The starting design is a 94-residue minibinder that lays its last strand alongside a strand of its target, a peptidase from a viral metagenome.

Target sequence: MAKTTQQDFREFQKEFTKYVELFGLKGYSLFFGREEIDGGYAEIRVNVRDRVVTVVLNTEKHEKHFQTMRDCAKHEALHLLIARLEDLAKRRYVTPGDISEECEGIVEILEKSIP

Starting binder: RRLPAAFAALRIRPVSYEGLPPDRVVLSLTLGDYNLDVFLRGIPPGEELELDAVDLSDEFSEEDALAEVARELVALARRHGATEVRAYVNFISR

Co-folded model of the target and the binder:
Amino acid sequence: MAKTTQQDFREFQKEFTKYVELFGLKGYSLFFGREEIDGGYAEIRVNVRDRVVTVVLNTEKHEKHFQTMRDCAKHEALHLLIARLEDLAKRRYVTPGDISEECEGIVEILEKSIP
Amino acid sequence: RRLPAAFAALRIRPVSYEGLPPDRVVLSLTLGDYNLDVFLRGIPPGEELELDAVDLSDEFSEEDALAEVARELVALARRHGATEVRAYVNFISR
């Protein structure tokens, strides 16, 4: 049974932090964990209000999602980029203006980040 | 609403989070798309805490249900000697 290693975890953390810096998402307190999770190579757990994120690398390797820890970390950093939009979509009271405002914020980040 | 059976006994785990040097242990619970993490000190890793049934309003969202559980769990942890308790209800993005 394939498992991630401590070296994988260190590389994952380094790469995730690199992408967070690239996207200018510096307002979050980052915690990194490695534990068994259901499905996928990784996940993020985000508290948007308190600006806390826990980034979890699965101890178990699941087939065929990612070739490297860099790819995995990039995927999770992209989830963080859109996490506030995803959170808004789940809120009981949200306006179309709230959604448009967040979408524009993401567009601006991507505009600055993509050559 | 009663808590799922998975909340009945909670194991204090060693901290594996490298961004958390002052807190040595964590308790974690998942309900749907939401996660509750309670970071604390003062209870040895490997101990289990039993959370009594929490009677929740049927109208609570999963997030609000975990917020209620967080209050009960913080109180329980403190009765078992926990210090520096911090609880976060998080959205899980997969």
């Amino acid at each position: 049974m394939a498992k991630t290693t401590q070296q994988d975890f260190r590389e994952f953390q380094k790469e995730f932090t690199k992408y967070v810096e690239l996207f200018g998402l510096k307002g979050y307190s980052l915690f990194f964990g490695r534990e068994e999770i259901d499905g996928g190579y990784a996940e993020i757990r985000v508290n948007v209000r308190d600006r806390v994120v826990t980034v979890v690398l699965n101890t178990e390797k699941h087939e065929k999602h990612f070739q490297t820890m860099r790819d995995c970390a990039k995927h999770e950093a992209l989830h963080l980029l859109i996490a506030r939009l995803e959170d808004l979509a789940k809120r009981r009271y949200v306006t179309p203006g709230d959604i448009s405002e967040e979408c524009e914020g993401i567009v601006e980040i991507l505009e600055k980040s993509i050559p | 609403r009663r808590l799922p059976a998975a909340f009945a006994a909670l194991r204090i785990r060693p901290v594996s989070y490298e961004g958390l040097p002052p807190d040595r242990v964590v308790l974690s619970l998942t309900l749907g798309d939401y996660n509750l993490d309670v970071f604390l000190r003062g209870i040895p890793p490997g101990e289990e805490l039993e959370l009594d049934a929490v009677d929740l309003s049927d109208e609570f969202s999963e997030e609000d249900a975990l917020a209620e559980v967080a209050r009960e769990l913080v109180a329980l942890a403190r009765r078992h000697g926990a210090t520096e308790v911090r609880a976060y209800v998080n959205f899980i993005s997969r």

Binder Phe91 and Ser93 pair backbone to backbone with target Val46 and Ile44, and the binder's terminal Arg94 forms a salt bridge with target Glu43. A binder loop provides a second foothold, with Tyr17 and Glu18 settling around target Phe32. All structures and outcomes here are computed predictions, untested by experiment.

What happens when binder Gly19 goes to Tyr and Phe91 to Leu? The variant scores far below the start. Leu91 keeps the phenylalanine's contacts, but Tyr19 finds no steady partner and neighboring Glu18 loses its backbone bond to target Phe32. The loop is the likelier culprit, though the substitutions come together.

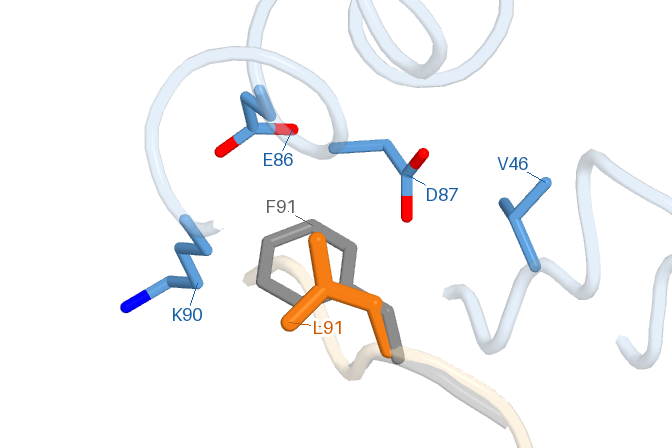
Phe91 to Leu beside target Val46, Glu86 and Lys90, with the old side chain gray, the new one orange and target residues blue. The close-ups each come from a single predicted structure, whose polar contacts are dashed; the text counts only contacts that most of the models share.

How about Tyr17 to His with Glu63 to Asp? This pair comes out behind in the prediction. Tyr17 rests on target Phe32, Gly33 and Thr54 and hydrogen-bonds to Glu35, and the smaller histidine holds none of these. Position 63, on a binder helix, has no lasting target contact either way.

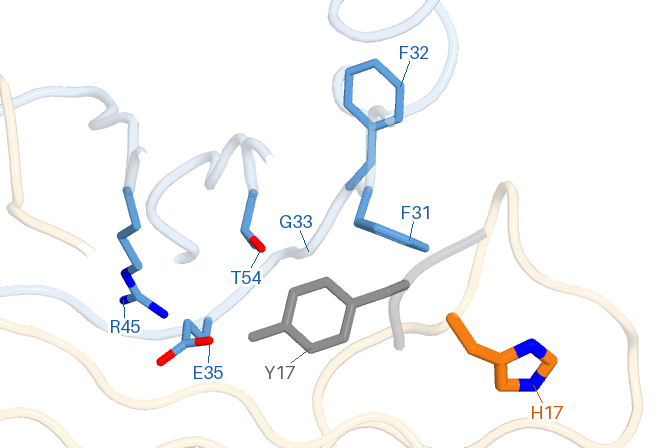
Tyr17 to His, with target Phe32, Gly33, Glu35 and Thr54.

Does Phe91 to Gln alone make a difference? The calculation sees little, so the start remains the incumbent, the best design so far. Glutamine gives up contact with target Glu86 but keeps Lys90 and the backbone pairing with Val46, suggesting that the ring is dispensable.

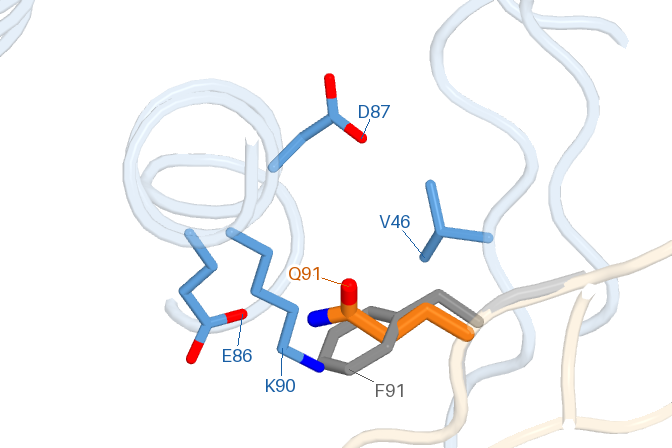
Phe91 to Gln near target Val46, Glu86 and Lys90.

What if the loop takes Tyr17 to Phe and Glu18 to Lys? The changes are predicted to diminish binding. Phenylalanine preserves the packing but lacks the hydroxyl to bond with target Glu35, while lysine loses both target Gln13 and the backbone bond to Phe32. Either substitution could be responsible.

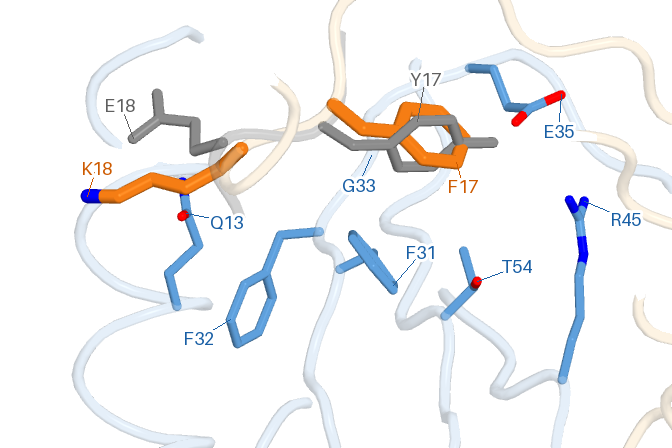
Tyr17 to Phe and Glu18 to Lys, with target Gln13, Phe32 and Glu35.

Where do Glu18 to Leu and Ile92 to Tyr lead? The variant scores below the incumbent. Leucine trades target Gln13 for Phe9 and retains its backbone bond, while tyrosine, on the pairing strand, touches target Arg45 as well as Glu43. These contacts do not explain the decline.

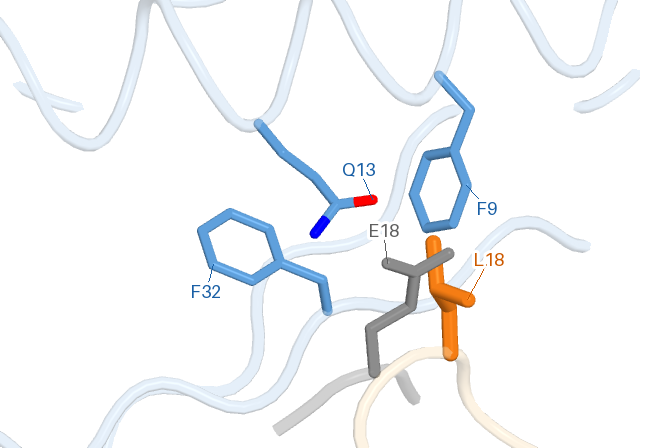
Glu18 to Leu among target Phe9, Gln13 and Phe32.

How does the pairing strand take Asn90 to His? The calculation strongly disfavors it. Histidine adds target Asn47 to the existing contacts with Arg45 and Val46, but binder Ser93 stops packing against target Ile44, and binder Asp33 loses its salt bridge to target Lys90. The bulkier ring may shift how the strand sits.

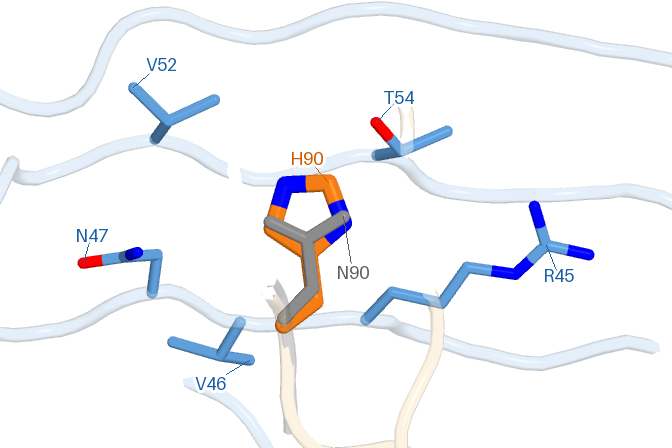
Asn90 to His beside target Arg45, Val46 and Asn47.

What comes of Tyr88 to His together with Phe91 to Gln? The pair comes out ahead in the prediction and becomes the incumbent. His88, also on the pairing strand, keeps the contact with target Val52 and adds a hydrogen bond to Asp50. Gln91 retains the backbone pairing. The new polar contact may help, though His88 is not tested alone.

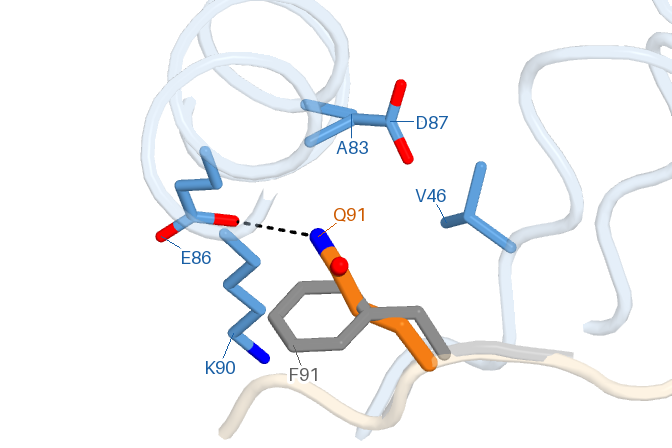
Phe91 to Gln, with target Val46, Ala83, Glu86 and Lys90.

On this new base, what does Arg94 to Phe do? It is predicted to diminish binding sharply. The ring still leans on target Glu43, but the salt bridge disappears, as do backbone hydrogen bonds to target His75 and His79. A purely hydrophobic side chain seems ill suited to this polar site.

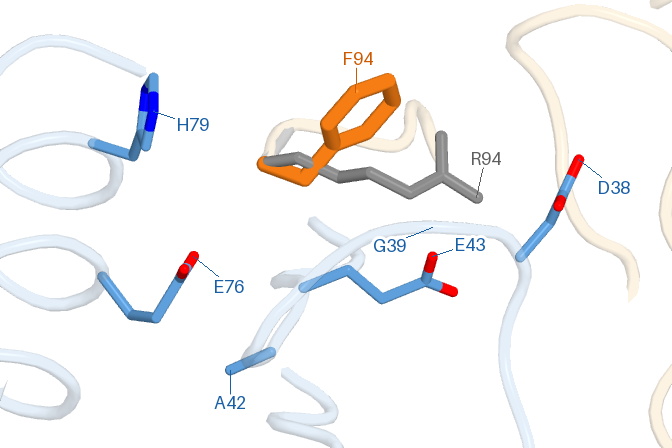
Arg94 to Phe near target Glu43, Glu76 and His79.

And Tyr17 to Met in the loop? It comes out behind in the prediction. The incumbent's tyrosine covers target Phe31, Phe32, Gly33 and Thr54 and bonds to Glu35 and Arg45. Methionine keeps only Thr54, probably because it offers neither a flat ring nor a hydroxyl.

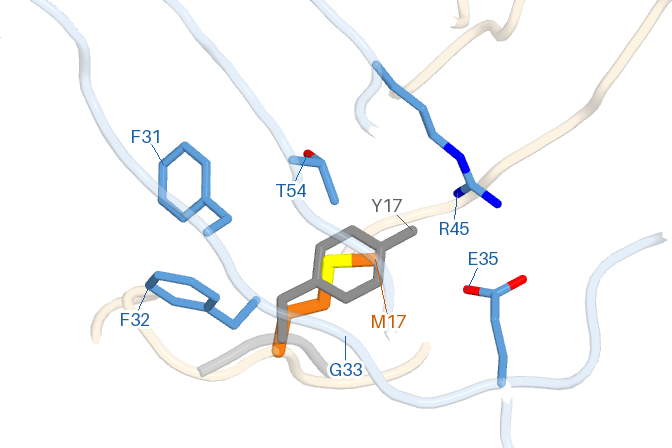
Tyr17 to Met, with target Phe31, Phe32, Glu35, Arg45 and Thr54.

How do Phe39 to Gln and Arg94 to Tyr fare? They score about level with the incumbent, which stays. Strand residue 39 largely lets go of target Phe31 and Val52. Tyr94 loses the salt bridge but, unlike phenylalanine, retains the backbone bond to target His75, so that bond may matter more than the charge.

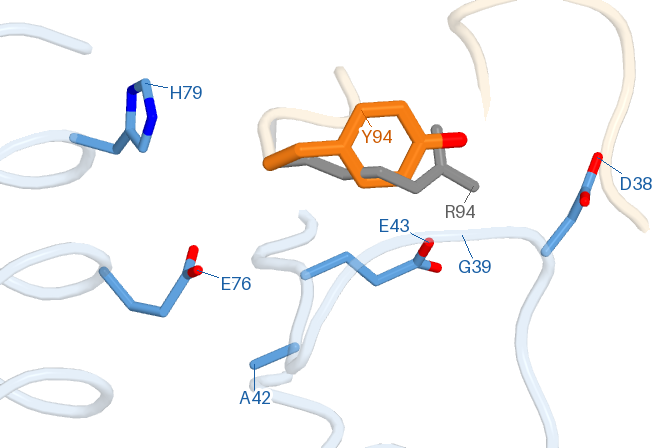
Arg94 to Tyr near target Glu43, Glu76 and His79.

What follows from Asp37 to Gln, on the same binder strand as Phe39? It is predicted to boost binding and is carried forward. Aspartate only grazes target Thr54, whereas glutamine hydrogen-bonds to it. The longer, neutral side chain plausibly reaches the threonine more easily.

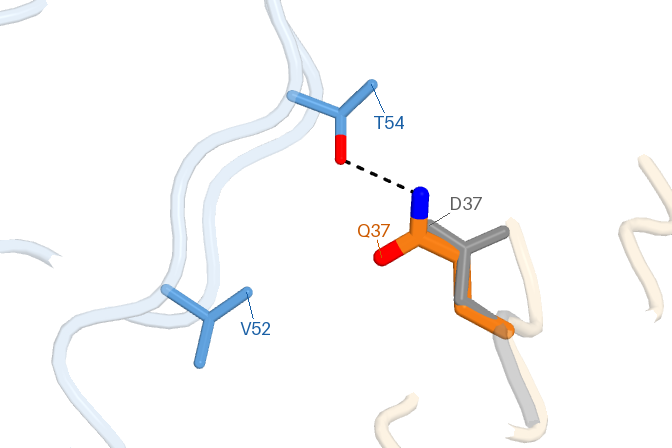
Asp37 to Gln beside target Val52 and Thr54.

Does Val25 to Ser with His88 to Tyr shift the balance? The prediction hardly moves, and neither is kept. Binder position 25 has no steady target contact. Tyr88 still lies against target Asp50 and Val52 without the hydrogen bond, which cautions against crediting that bond for the earlier gain.

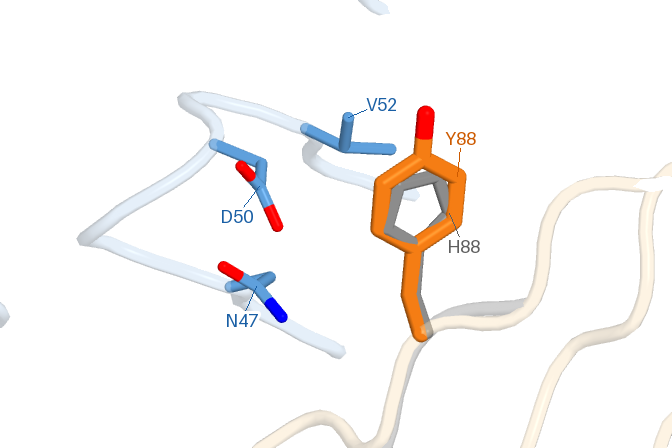
His88 to Tyr, with target Asn47, Asp50 and Val52.

What about Leu56 to Val? The variant roughly ties with the incumbent and is set aside. This binder loop position engages the target with neither side chain, so trimming it presumably leaves the interface alone.

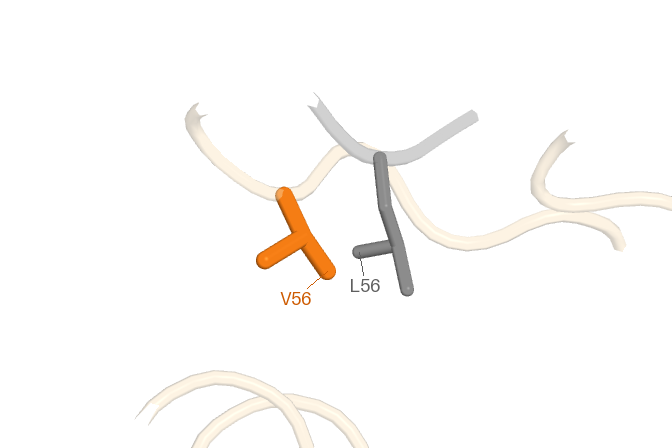
Leu56 to Val, with no target residue near enough to draw.

How does Ser93 to Asp play out? The calculation is indifferent, and serine stays. Aspartate preserves the backbone pairing with target Ile44 and the packing against Ile44 and His79. Its negative charge lies close to target Glu86, apparently at little cost.

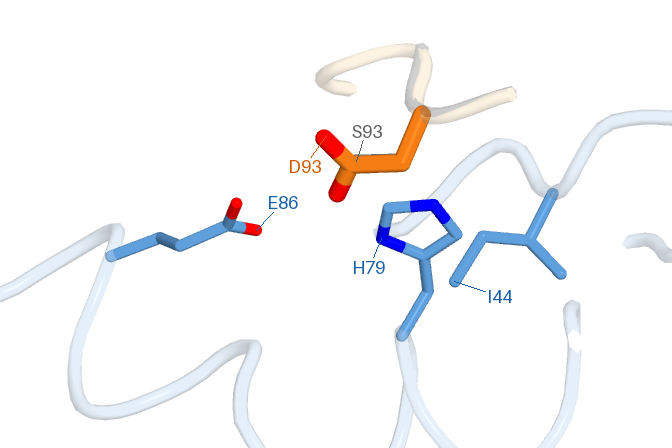
Ser93 to Asp beside target Ile44, His79 and Glu86.

What is the effect of Gly19 to His alone? It scores far below the incumbent. Glycine brushes target Leu30 and Phe31, while histidine makes no stable contact, and binder Tyr17 comes away from target Phe31, Phe32 and Gly33. The loop may need glycine's small size or backbone freedom to seat its tyrosine.

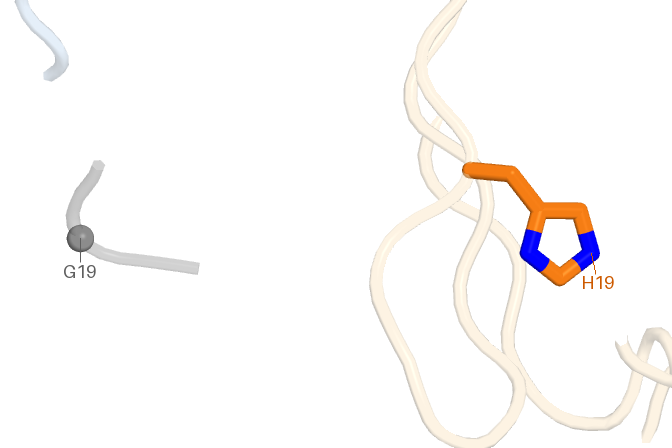
Gly19 to His, with the old binder overlaid on the new pose and no target residue near enough to draw.

What of Gly19 to Asp combined with Arg94 to Gln? The calculation disfavors the pair. Gln94 replaces the salt bridge with hydrogen bonds to target Asp38, Gly39 and Glu43 and keeps the bond to His75. Asp19 finds no partner, and binder Tyr17 loses target Gly33 and Arg45, again casting suspicion on the loop.

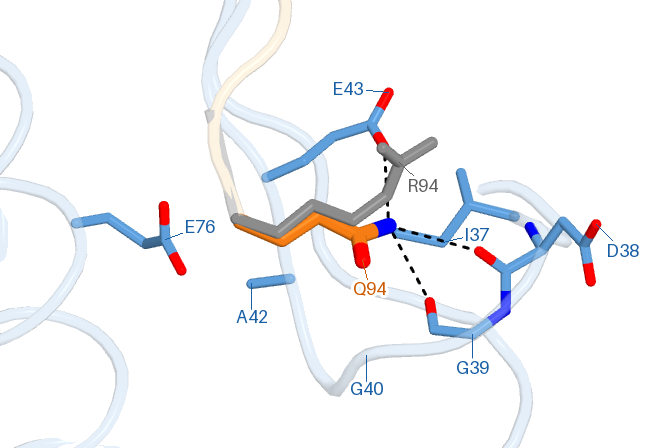
Arg94 to Gln among target Asp38, Gly39 and Glu43.

Do His88 to Tyr and Gln91 to Arg change the picture? Predicted binding is about the same, and the incumbent stands. Hydrogen bonds to target Asp50 and Lys90 vanish, but the packing at binder position 88 and the backbone pairing with target Val46 survive, which appears to be enough.

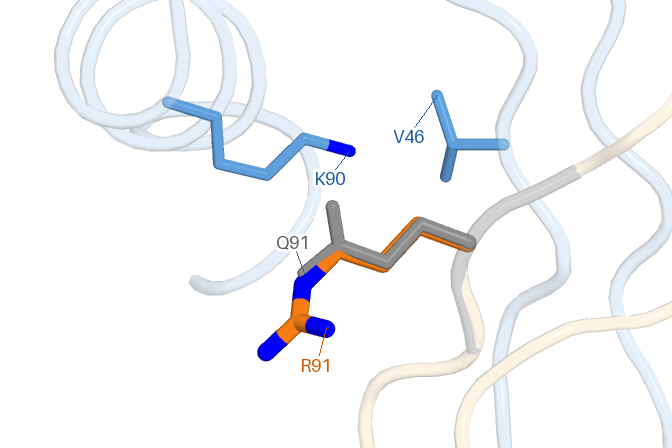
Gln91 to Arg beside target Val46 and Lys90.

How do Gly19 to Ile and Ser93 to Arg compare? They come out behind in the prediction. Arg93 gains a salt bridge to target Glu86 and Ile19 settles against target Phe31, yet binder Tyr17 loses its packing with target Phe31, Phe32 and Thr54. That loss probably outweighs the additions.

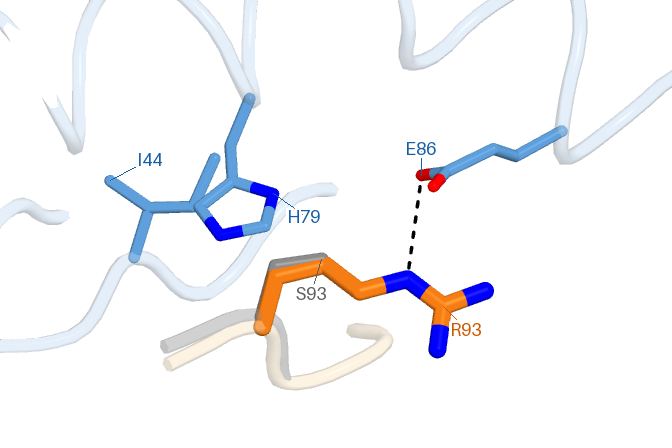
Ser93 to Arg, with target Ile44, His79 and Glu86.

The best design overall carries Asp37 to Gln, Tyr88 to His and Phe91 to Gln. It scores far above the start, and its interface is predicted with confidence.

Final binder: RRLPAAFAALRIRPVSYEGLPPDRVVLSLTLGDYNLQVFLRGIPPGEELELDAVDLSDEFSEEDALAEVARELVALARRHGATEVRAHVNQISR

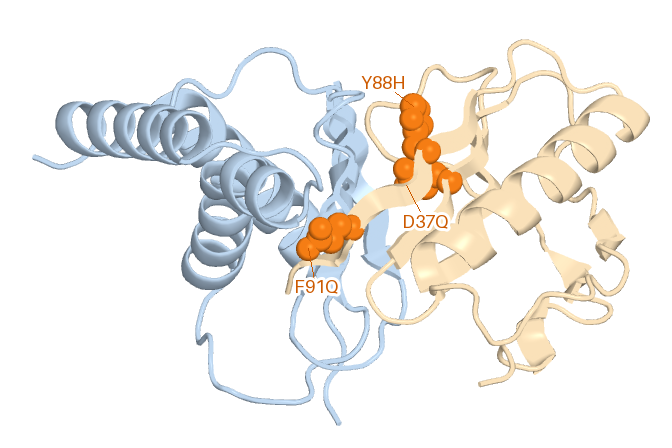
The final complex, with the target pale blue, the binder pale orange and side chains that differ from the start as orange spheres.

The predictions favor a binder that holds this target with both a loop and a paired strand. In the loop, they favor tyrosine at 17 for its ring and hydroxyl, Glu18 with its backbone bonded to target Phe32, and glycine at 19. Every variant that alters one of these three falls behind, though most carry a second substitution. On a neighboring binder strand, glutamine at 37 is preferred to aspartate as a partner for target Thr54.

Along the pairing strand, positions 91 and 93 tolerate varied side chains while keeping their backbone bonds to target Val46 and Ile44. Position 88 accepts histidine or tyrosine against target Asp50 and Val52, and position 90 does better with compact asparagine. At 94, the calculation appears to favor a residue with a polar group, such as arginine, that contacts target Glu43 and preserves the backbone bond to target His75. It argues against histidine at 90, phenylalanine at 94, and any new contact that comes at the price of unseating Tyr17.